Target, a cupredoxin domain-containing protein from Methylosinus: MGVLLASFSRAGDERVIDIGDFAFAPSEIRVETGVRIVFVNHDDTPHNVVERKGAFRSKALDTGESFSIVFDKPGEIIYFCGLHPQMTGKVIVSARSDRRG

Starting design, an 82-residue minibinder: SEFLAVLKIMFIFFKQMTDAIKDDDYDAMDAAFDAQYIIKILVEKNMKNLSENQKDTFEELWELILRKYKKTKKKKKKKKKR

The site was made mostly of target loops. The binder's first helix lay against the target's Thr45, Pro46 and Leu83 through Pro85, a largely nonpolar patch. Its third helix shared that patch and ran along a more charged stretch that included the target's Arg57, Lys59, Asp62 and Glu65. Nothing here was measured in a lab: every structure was computed, and every outcome was judged from the predicted interface.

The first step combined K15R, E60H and R67M. Binder Lys15 had no steady contact, Glu60 rested against the target's Arg57, and Arg67 paired with target Glu65 and hydrogen-bonded to the backbone of Ala60, despite a like-charged Lys59 nearby. As a result of these substitutions, predicted affinity fell sharply. No reliable bound structure emerged. Removing two charges that faced opposite charges on the target may have been costly.

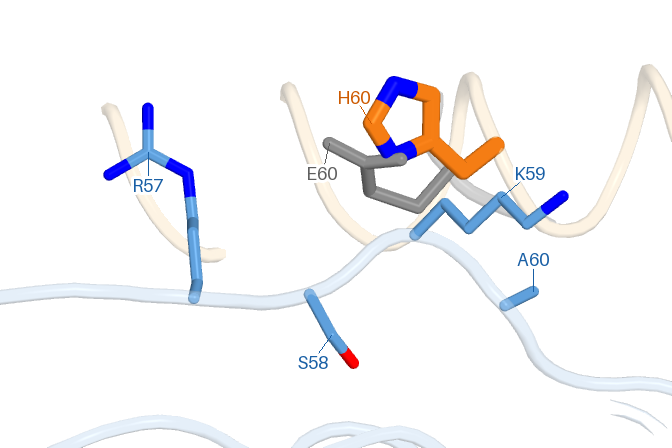
E60H near target residues Arg57 to Ala60, with the old side chain in gray, the new one in orange and the target in blue. Dashes in these pictures mark polar contacts in a single prediction; the text follows the consensus of the predictions, so the two can differ.

F14Y added a hydroxyl to a first-helix ring that touched the target's Pro46. The variant was predicted to bind less avidly than the current lead, still the starting design. Tyr14 kept the proline contact and hydrogen-bonded to target Asp62, but binder Arg67 lost its backbone hydrogen bond. The new bond apparently did not repay that loss.

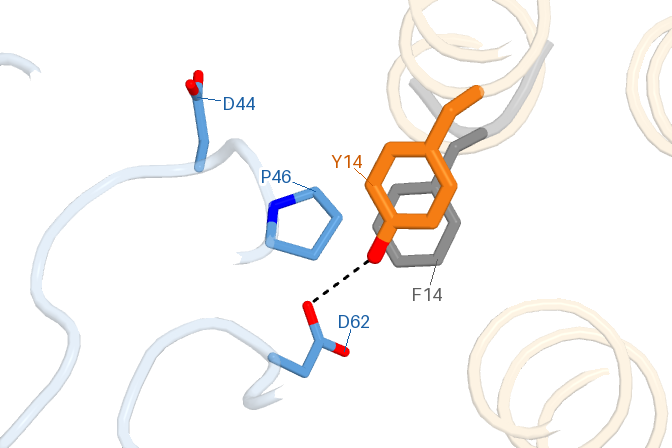
F14Y with the target's Asp44, Pro46 and Asp62.

Next came D56N, E60Y and L64F, all on the third helix. Binder Asp56 and Glu60 lay against the target's Arg57, while Leu64 touched its Pro46, Ala60 and Asp62. Together, these were expected to make binding far weaker. The complex could not be modelled with confidence, perhaps because two new rings crowded the interface as two acids left the arginine.

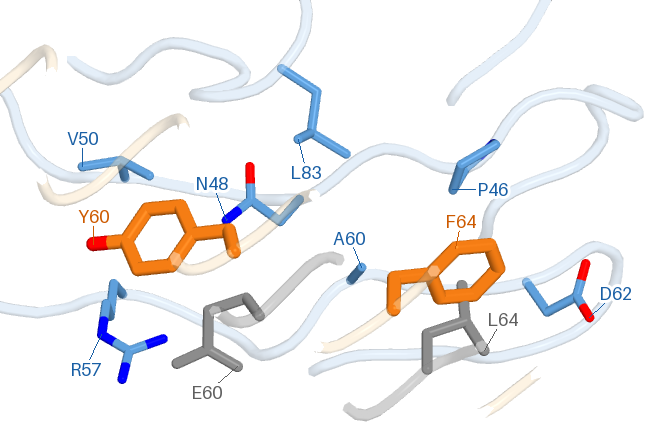
E60Y and L64F among target residues including Pro46, Arg57, Ala60 and Asp62.

F11Q, N53Y and L61W involved both helices. Binder Phe11 spanned the target's Thr45, Pro46, Leu83 and His84, Asn53 hydrogen-bonded to its Arg57, and binder Leu61 met its Pro46 and Leu83. Computed affinity dropped steeply, and the binder's placement became uncertain. Putting a polar glutamine on the nonpolar patch was a plausible cause, though either bulky newcomer could have contributed.

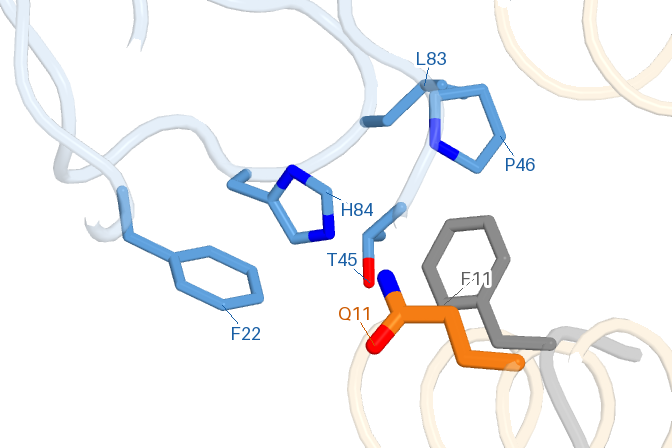
F11Q with the target's Phe22, Thr45, Pro46, Leu83 and His84.

E60Q removed the charge from the binder glutamate beside the target's Arg57 while preserving its size. This variant was likely, by the model, to bind less avidly than the current lead. Gln60 lay against target Lys59 instead, suggesting that in this setting the acid helped hold the arginine.

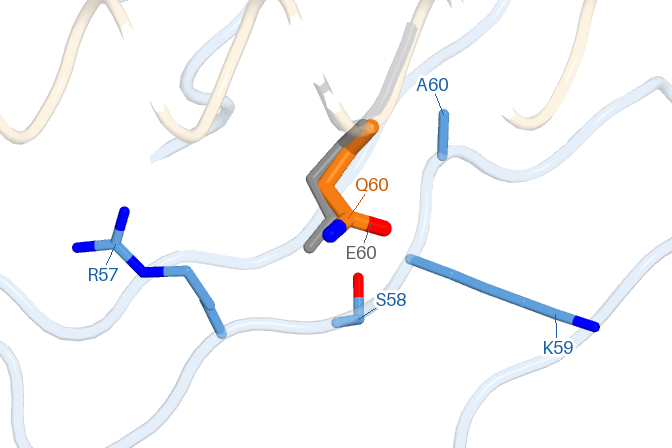
E60Q beside the target's Arg57, Ser58, Lys59 and Ala60.

The following step joined L7I, E60S and R67M. Binder Leu7 touched the target's Leu83, Glu60 its Arg57, and Arg67 its Ala60 and Glu65. The trio was predicted to bind less tightly. Ile7 kept its partner, Ser60 hydrogen-bonded to the target's Ala60 backbone, and binder Asp56 and Thr57 gained polar contacts. But Met67 found no lasting partner and binder Lys68 no longer packed against target Asp62, so that end of the helix may have loosened.

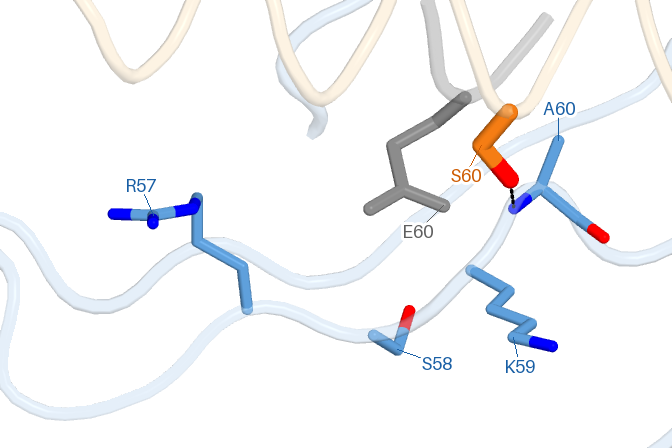
E60S and the target stretch from Arg57 to Ala60.

L4F, F11T and T57L altered binder residues around one target loop: Leu4 sat on Pro85, Phe11 reached Leu83 and His84 as well as Thr45 and Pro46, and Thr57 met Gly82 and Leu83. Predicted affinity decreased greatly, with no dependable arrangement of the two chains. Threonine probably could not cover what the ring had, though the other substitutions were not tested separately.

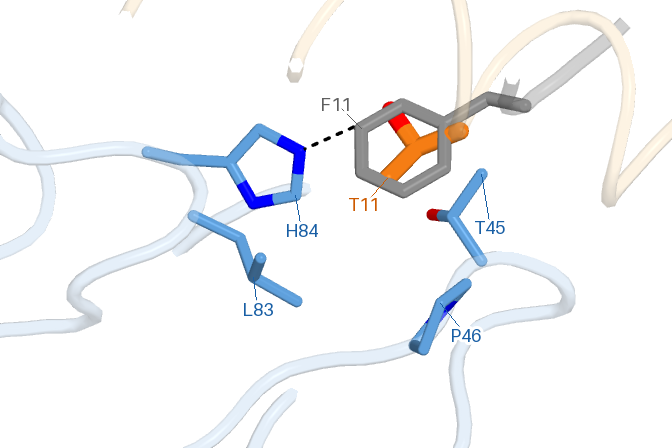
F11T facing the target's Thr45, Pro46, Leu83 and His84.

F11W enlarged the same binder ring, which bridged the target's Pro46 and Leu83 loops. The variant was expected to bind far less avidly than the current lead. Trp11 touched target Asp44, Thr45 and Pro46 but no longer Leu83 or His84, and a new salt bridge from binder Asp56 to target Arg57 did not compensate. The position seemed to need a ring that fitted both loops at once.

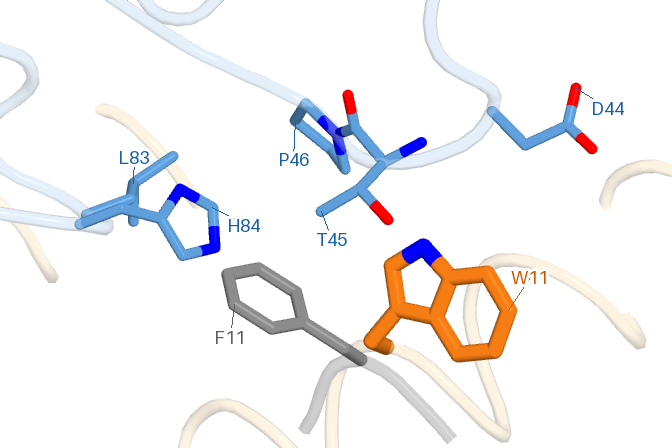
F11W with the target's Asp44 to Pro46, Leu83 and His84.

N53L replaced the binder asparagine that hydrogen-bonded to the target's Arg57. Taken alone, it was predicted to tighten binding, and the variant became the current lead. Leu53 reached target Phe80, while binder Asp56 formed a salt bridge with Arg57. That bridge had also appeared in weaker variants, so burying leucine against an aromatic ring was the likelier source of the gain.

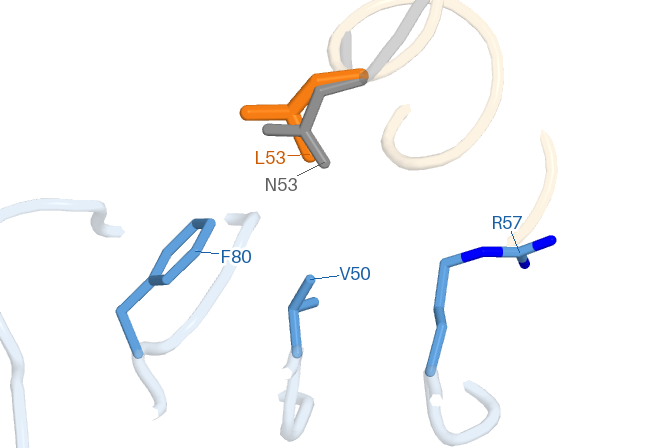
N53L near the target's Val50, Arg57 and Phe80.

On this new background, D56F swapped the binder aspartate paired with target Arg57 for a phenylalanine. Modelled affinity plunged, and no trustworthy complex was obtained. Losing the salt bridge may have mattered, or the ring may have fitted poorly among its neighbours.

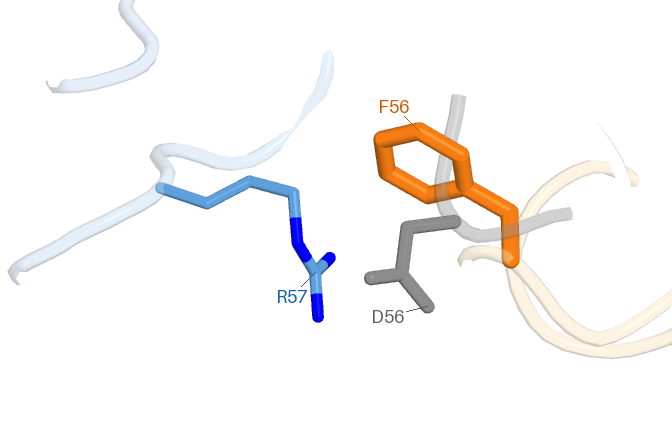
D56F beside the target's Arg57, with the variant overlaid on the earlier design's pose.

D56F was then combined with T57N and E60Q. In the lead, binder Asp56 and Glu60 both formed salt bridges with the target's Arg57, and Thr57 touched its Gly82 and Leu83. This variant was predicted to bind more avidly, and all three substitutions were carried forward.

Phe56 lay against the arginine, Asn57 hydrogen-bonded to target Asn48 while touching Gly82, and Gln60 rested on target Lys59 and Ala60. Binder Leu53 added contacts with Val50 and Arg57, though binder Leu61 lost Leu83. Aromatic rings can pack favorably against arginine, and such packing may have replaced the charge pairing. Since D56F and E60Q had each hurt alone in earlier leads, the benefit appeared to depend on the combination.

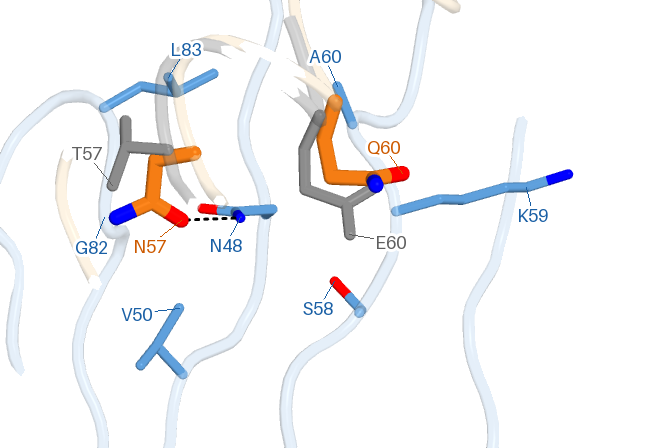
E60Q and T57N with target residues including Asn48, Lys59, Ala60 and Gly82.

D24E, N57S and R82Q followed. The binder's Asp24 and Arg82 were loop residues without steady target contacts, whereas Asn57 met the target's Asn48 and Gly82. The variant was expected to bind about as tightly as the current lead, which stayed in place. Ser57 kept both contacts and also touched Leu83, while the loop residues remained unengaged. A smaller hydrogen-bonding side chain apparently could do the same job.

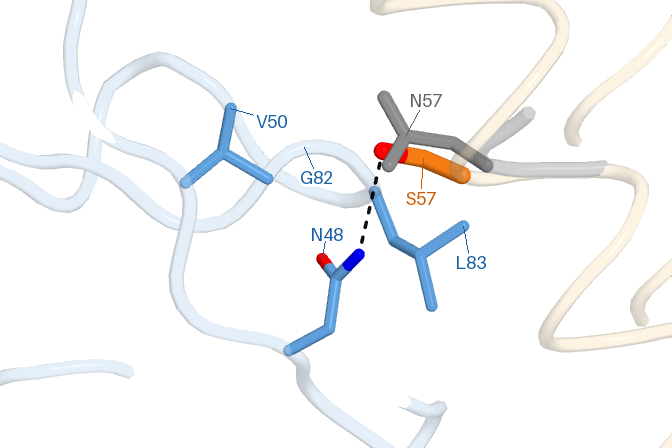
N57S with the target's Asn48, Val50, Gly82 and Leu83.

F56N exchanged the binder ring on target Arg57 for a small amide. As a result, predicted affinity decreased sharply. Asn56 still touched the arginine, but binder Leu53 no longer did. With neither aspartate's charge nor phenylalanine's broad face, asparagine probably held the arginine poorly.

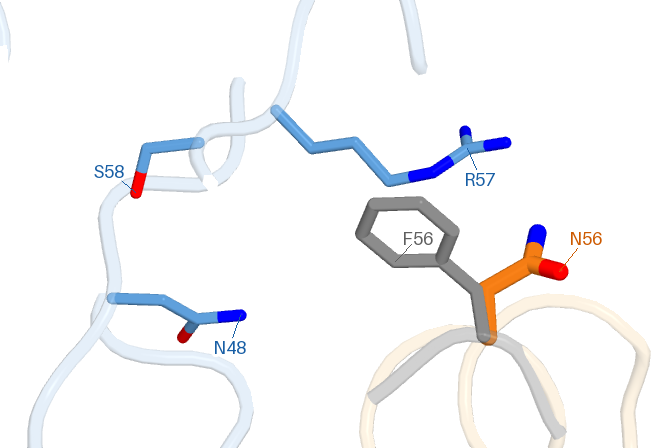
F56N near the target's Asn48, Arg57 and Ser58.

D24E, tried by itself, lengthened a binder loop acid that lay away from the target. The modelled variant bound about as well as the current lead and was not kept. Glu24 made no contact either, as suited a conservative change outside the interface.

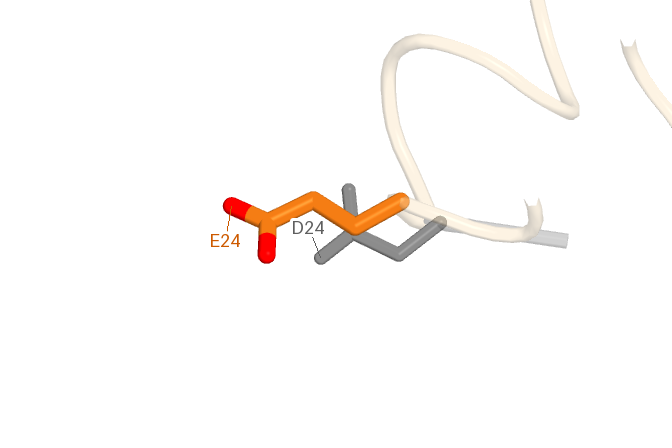
D24E, with no target residue close enough to draw.

L7K, N57Q and L61M came together. Binder Leu7 touched the target's Leu83, Asn57 its Asn48 and Gly82, and binder Leu61 its Pro46. Binding was predicted to be much weaker, and the model gave no convincing docked structure. Lysine would bring a charge to a nonpolar contact and glutamine might overshoot Asn48, but the individual effects could not be separated.

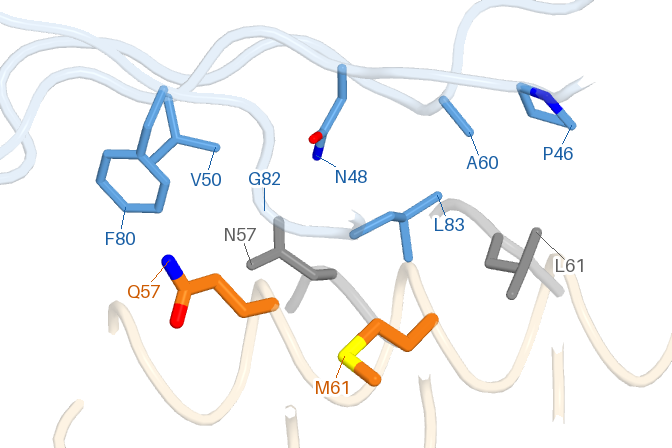
N57Q and L61M among target residues including Pro46, Asn48, Gly82 and Leu83.

N49K placed a positive charge on the binder's second helix, where the asparagine had no regular target partner. Computed affinity held, and the lead was unchanged. Lys49 also stayed clear of the target, which probably explained the lack of effect.

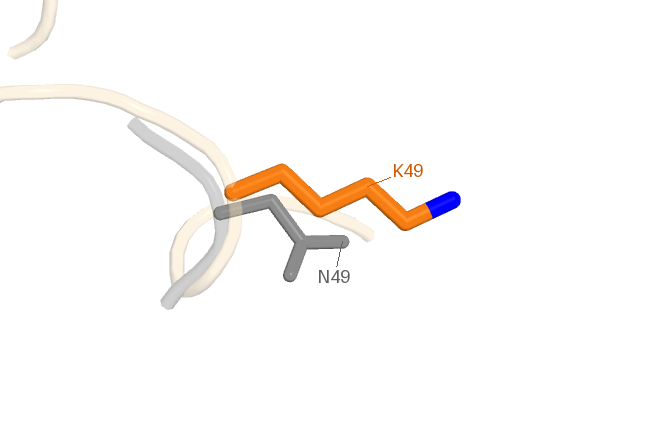
N49K, with no target residue within drawing range.

L64V shortened the binder leucine that touched the target's Pro46, Ala60 and Asp62. The variant was expected to bind less avidly than the current lead. Val64 kept all three partners, and binder Gln60 even gained a hydrogen bond to the Ala60 backbone, so the contacts did not explain the loss. Valine may have filled the space less fully, and it is also less suited to helices.

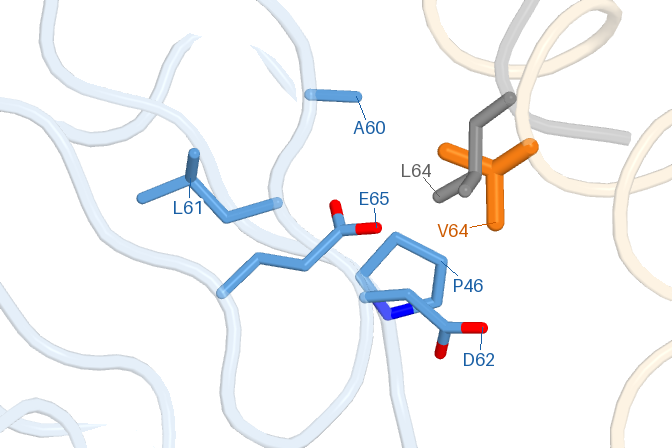
L64V with the target's Pro46, Ala60, Leu61, Asp62 and Glu65.

K15H replaced a first-helix lysine that, in the current lead, formed a salt bridge with the target's Asp44. Taken alone, it was predicted to leave binding about the same, and it was not adopted. His15 lay against target Asp44 and Thr45 and hydrogen-bonded to the latter, apparently an even trade for the charge pair.

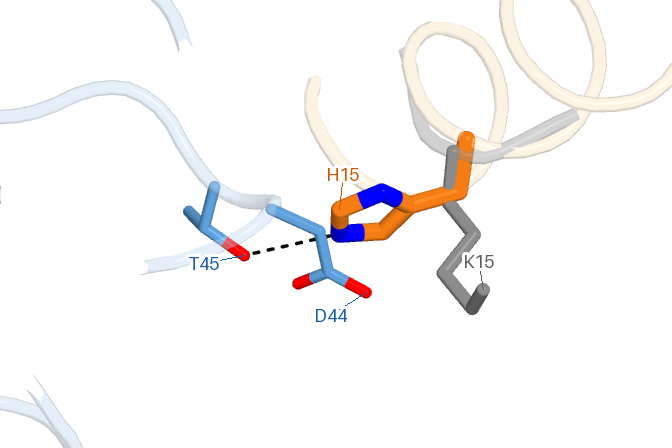
K15H next to the target's Asp44 and Thr45.

The best design overall carried N53L, D56F, T57N and E60Q. It had a confidently modelled interface and was predicted to bind better than the start.

Final design: SEFLAVLKIMFIFFKQMTDAIKDDDYDAMDAAFDAQYIIKILVEKNMKNLSELQKFNFEQLWELILRKYKKTKKKKKKKKKR

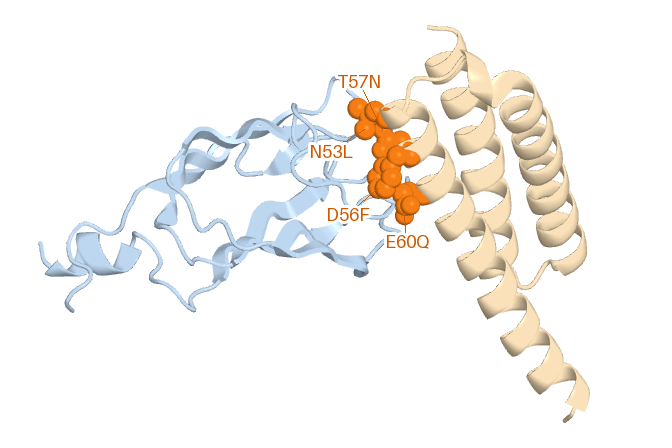
The final complex, with the target in pale blue, the binder in pale orange and side chains that differ from the start as orange spheres.

The predictions favored close-fitting nonpolar side chains over the target's Pro46 and Leu83 to Pro85. Binder Phe11 bridged these loops, supported by Leu4, Leu7, Phe14, Leu61 and Leu64. Every variant that replaced Phe11 fared far worse, and tyrosine at 14 and valine at 64 were also best avoided.

Around the target's Arg57, they favored a cooperating set of binder residues: leucine at 53 to reach Val50 and Phe80, phenylalanine at 56 against the arginine, a small hydrogen-bonding asparagine or serine at 57 for Asn48, and glutamine at 60 along Lys59 and Ala60. The changes at 56 and 60 helped only as part of that set, and a small neutral amide at 56 was disfavored.

At the edges, the favored design paired binder Lys15 with target Asp44, Glu52 with Arg57, Arg67 with Glu65, and Lys68 with Asp62. Histidine served equally at 15, whereas both variants lacking Arg67 did worse, albeit with other substitutions present. Binder positions 24, 49 and 82 tolerated the changes tried. Throughout, an extra hydrogen bond or salt bridge was no guarantee of better predicted binding when it came at the expense of a good fit.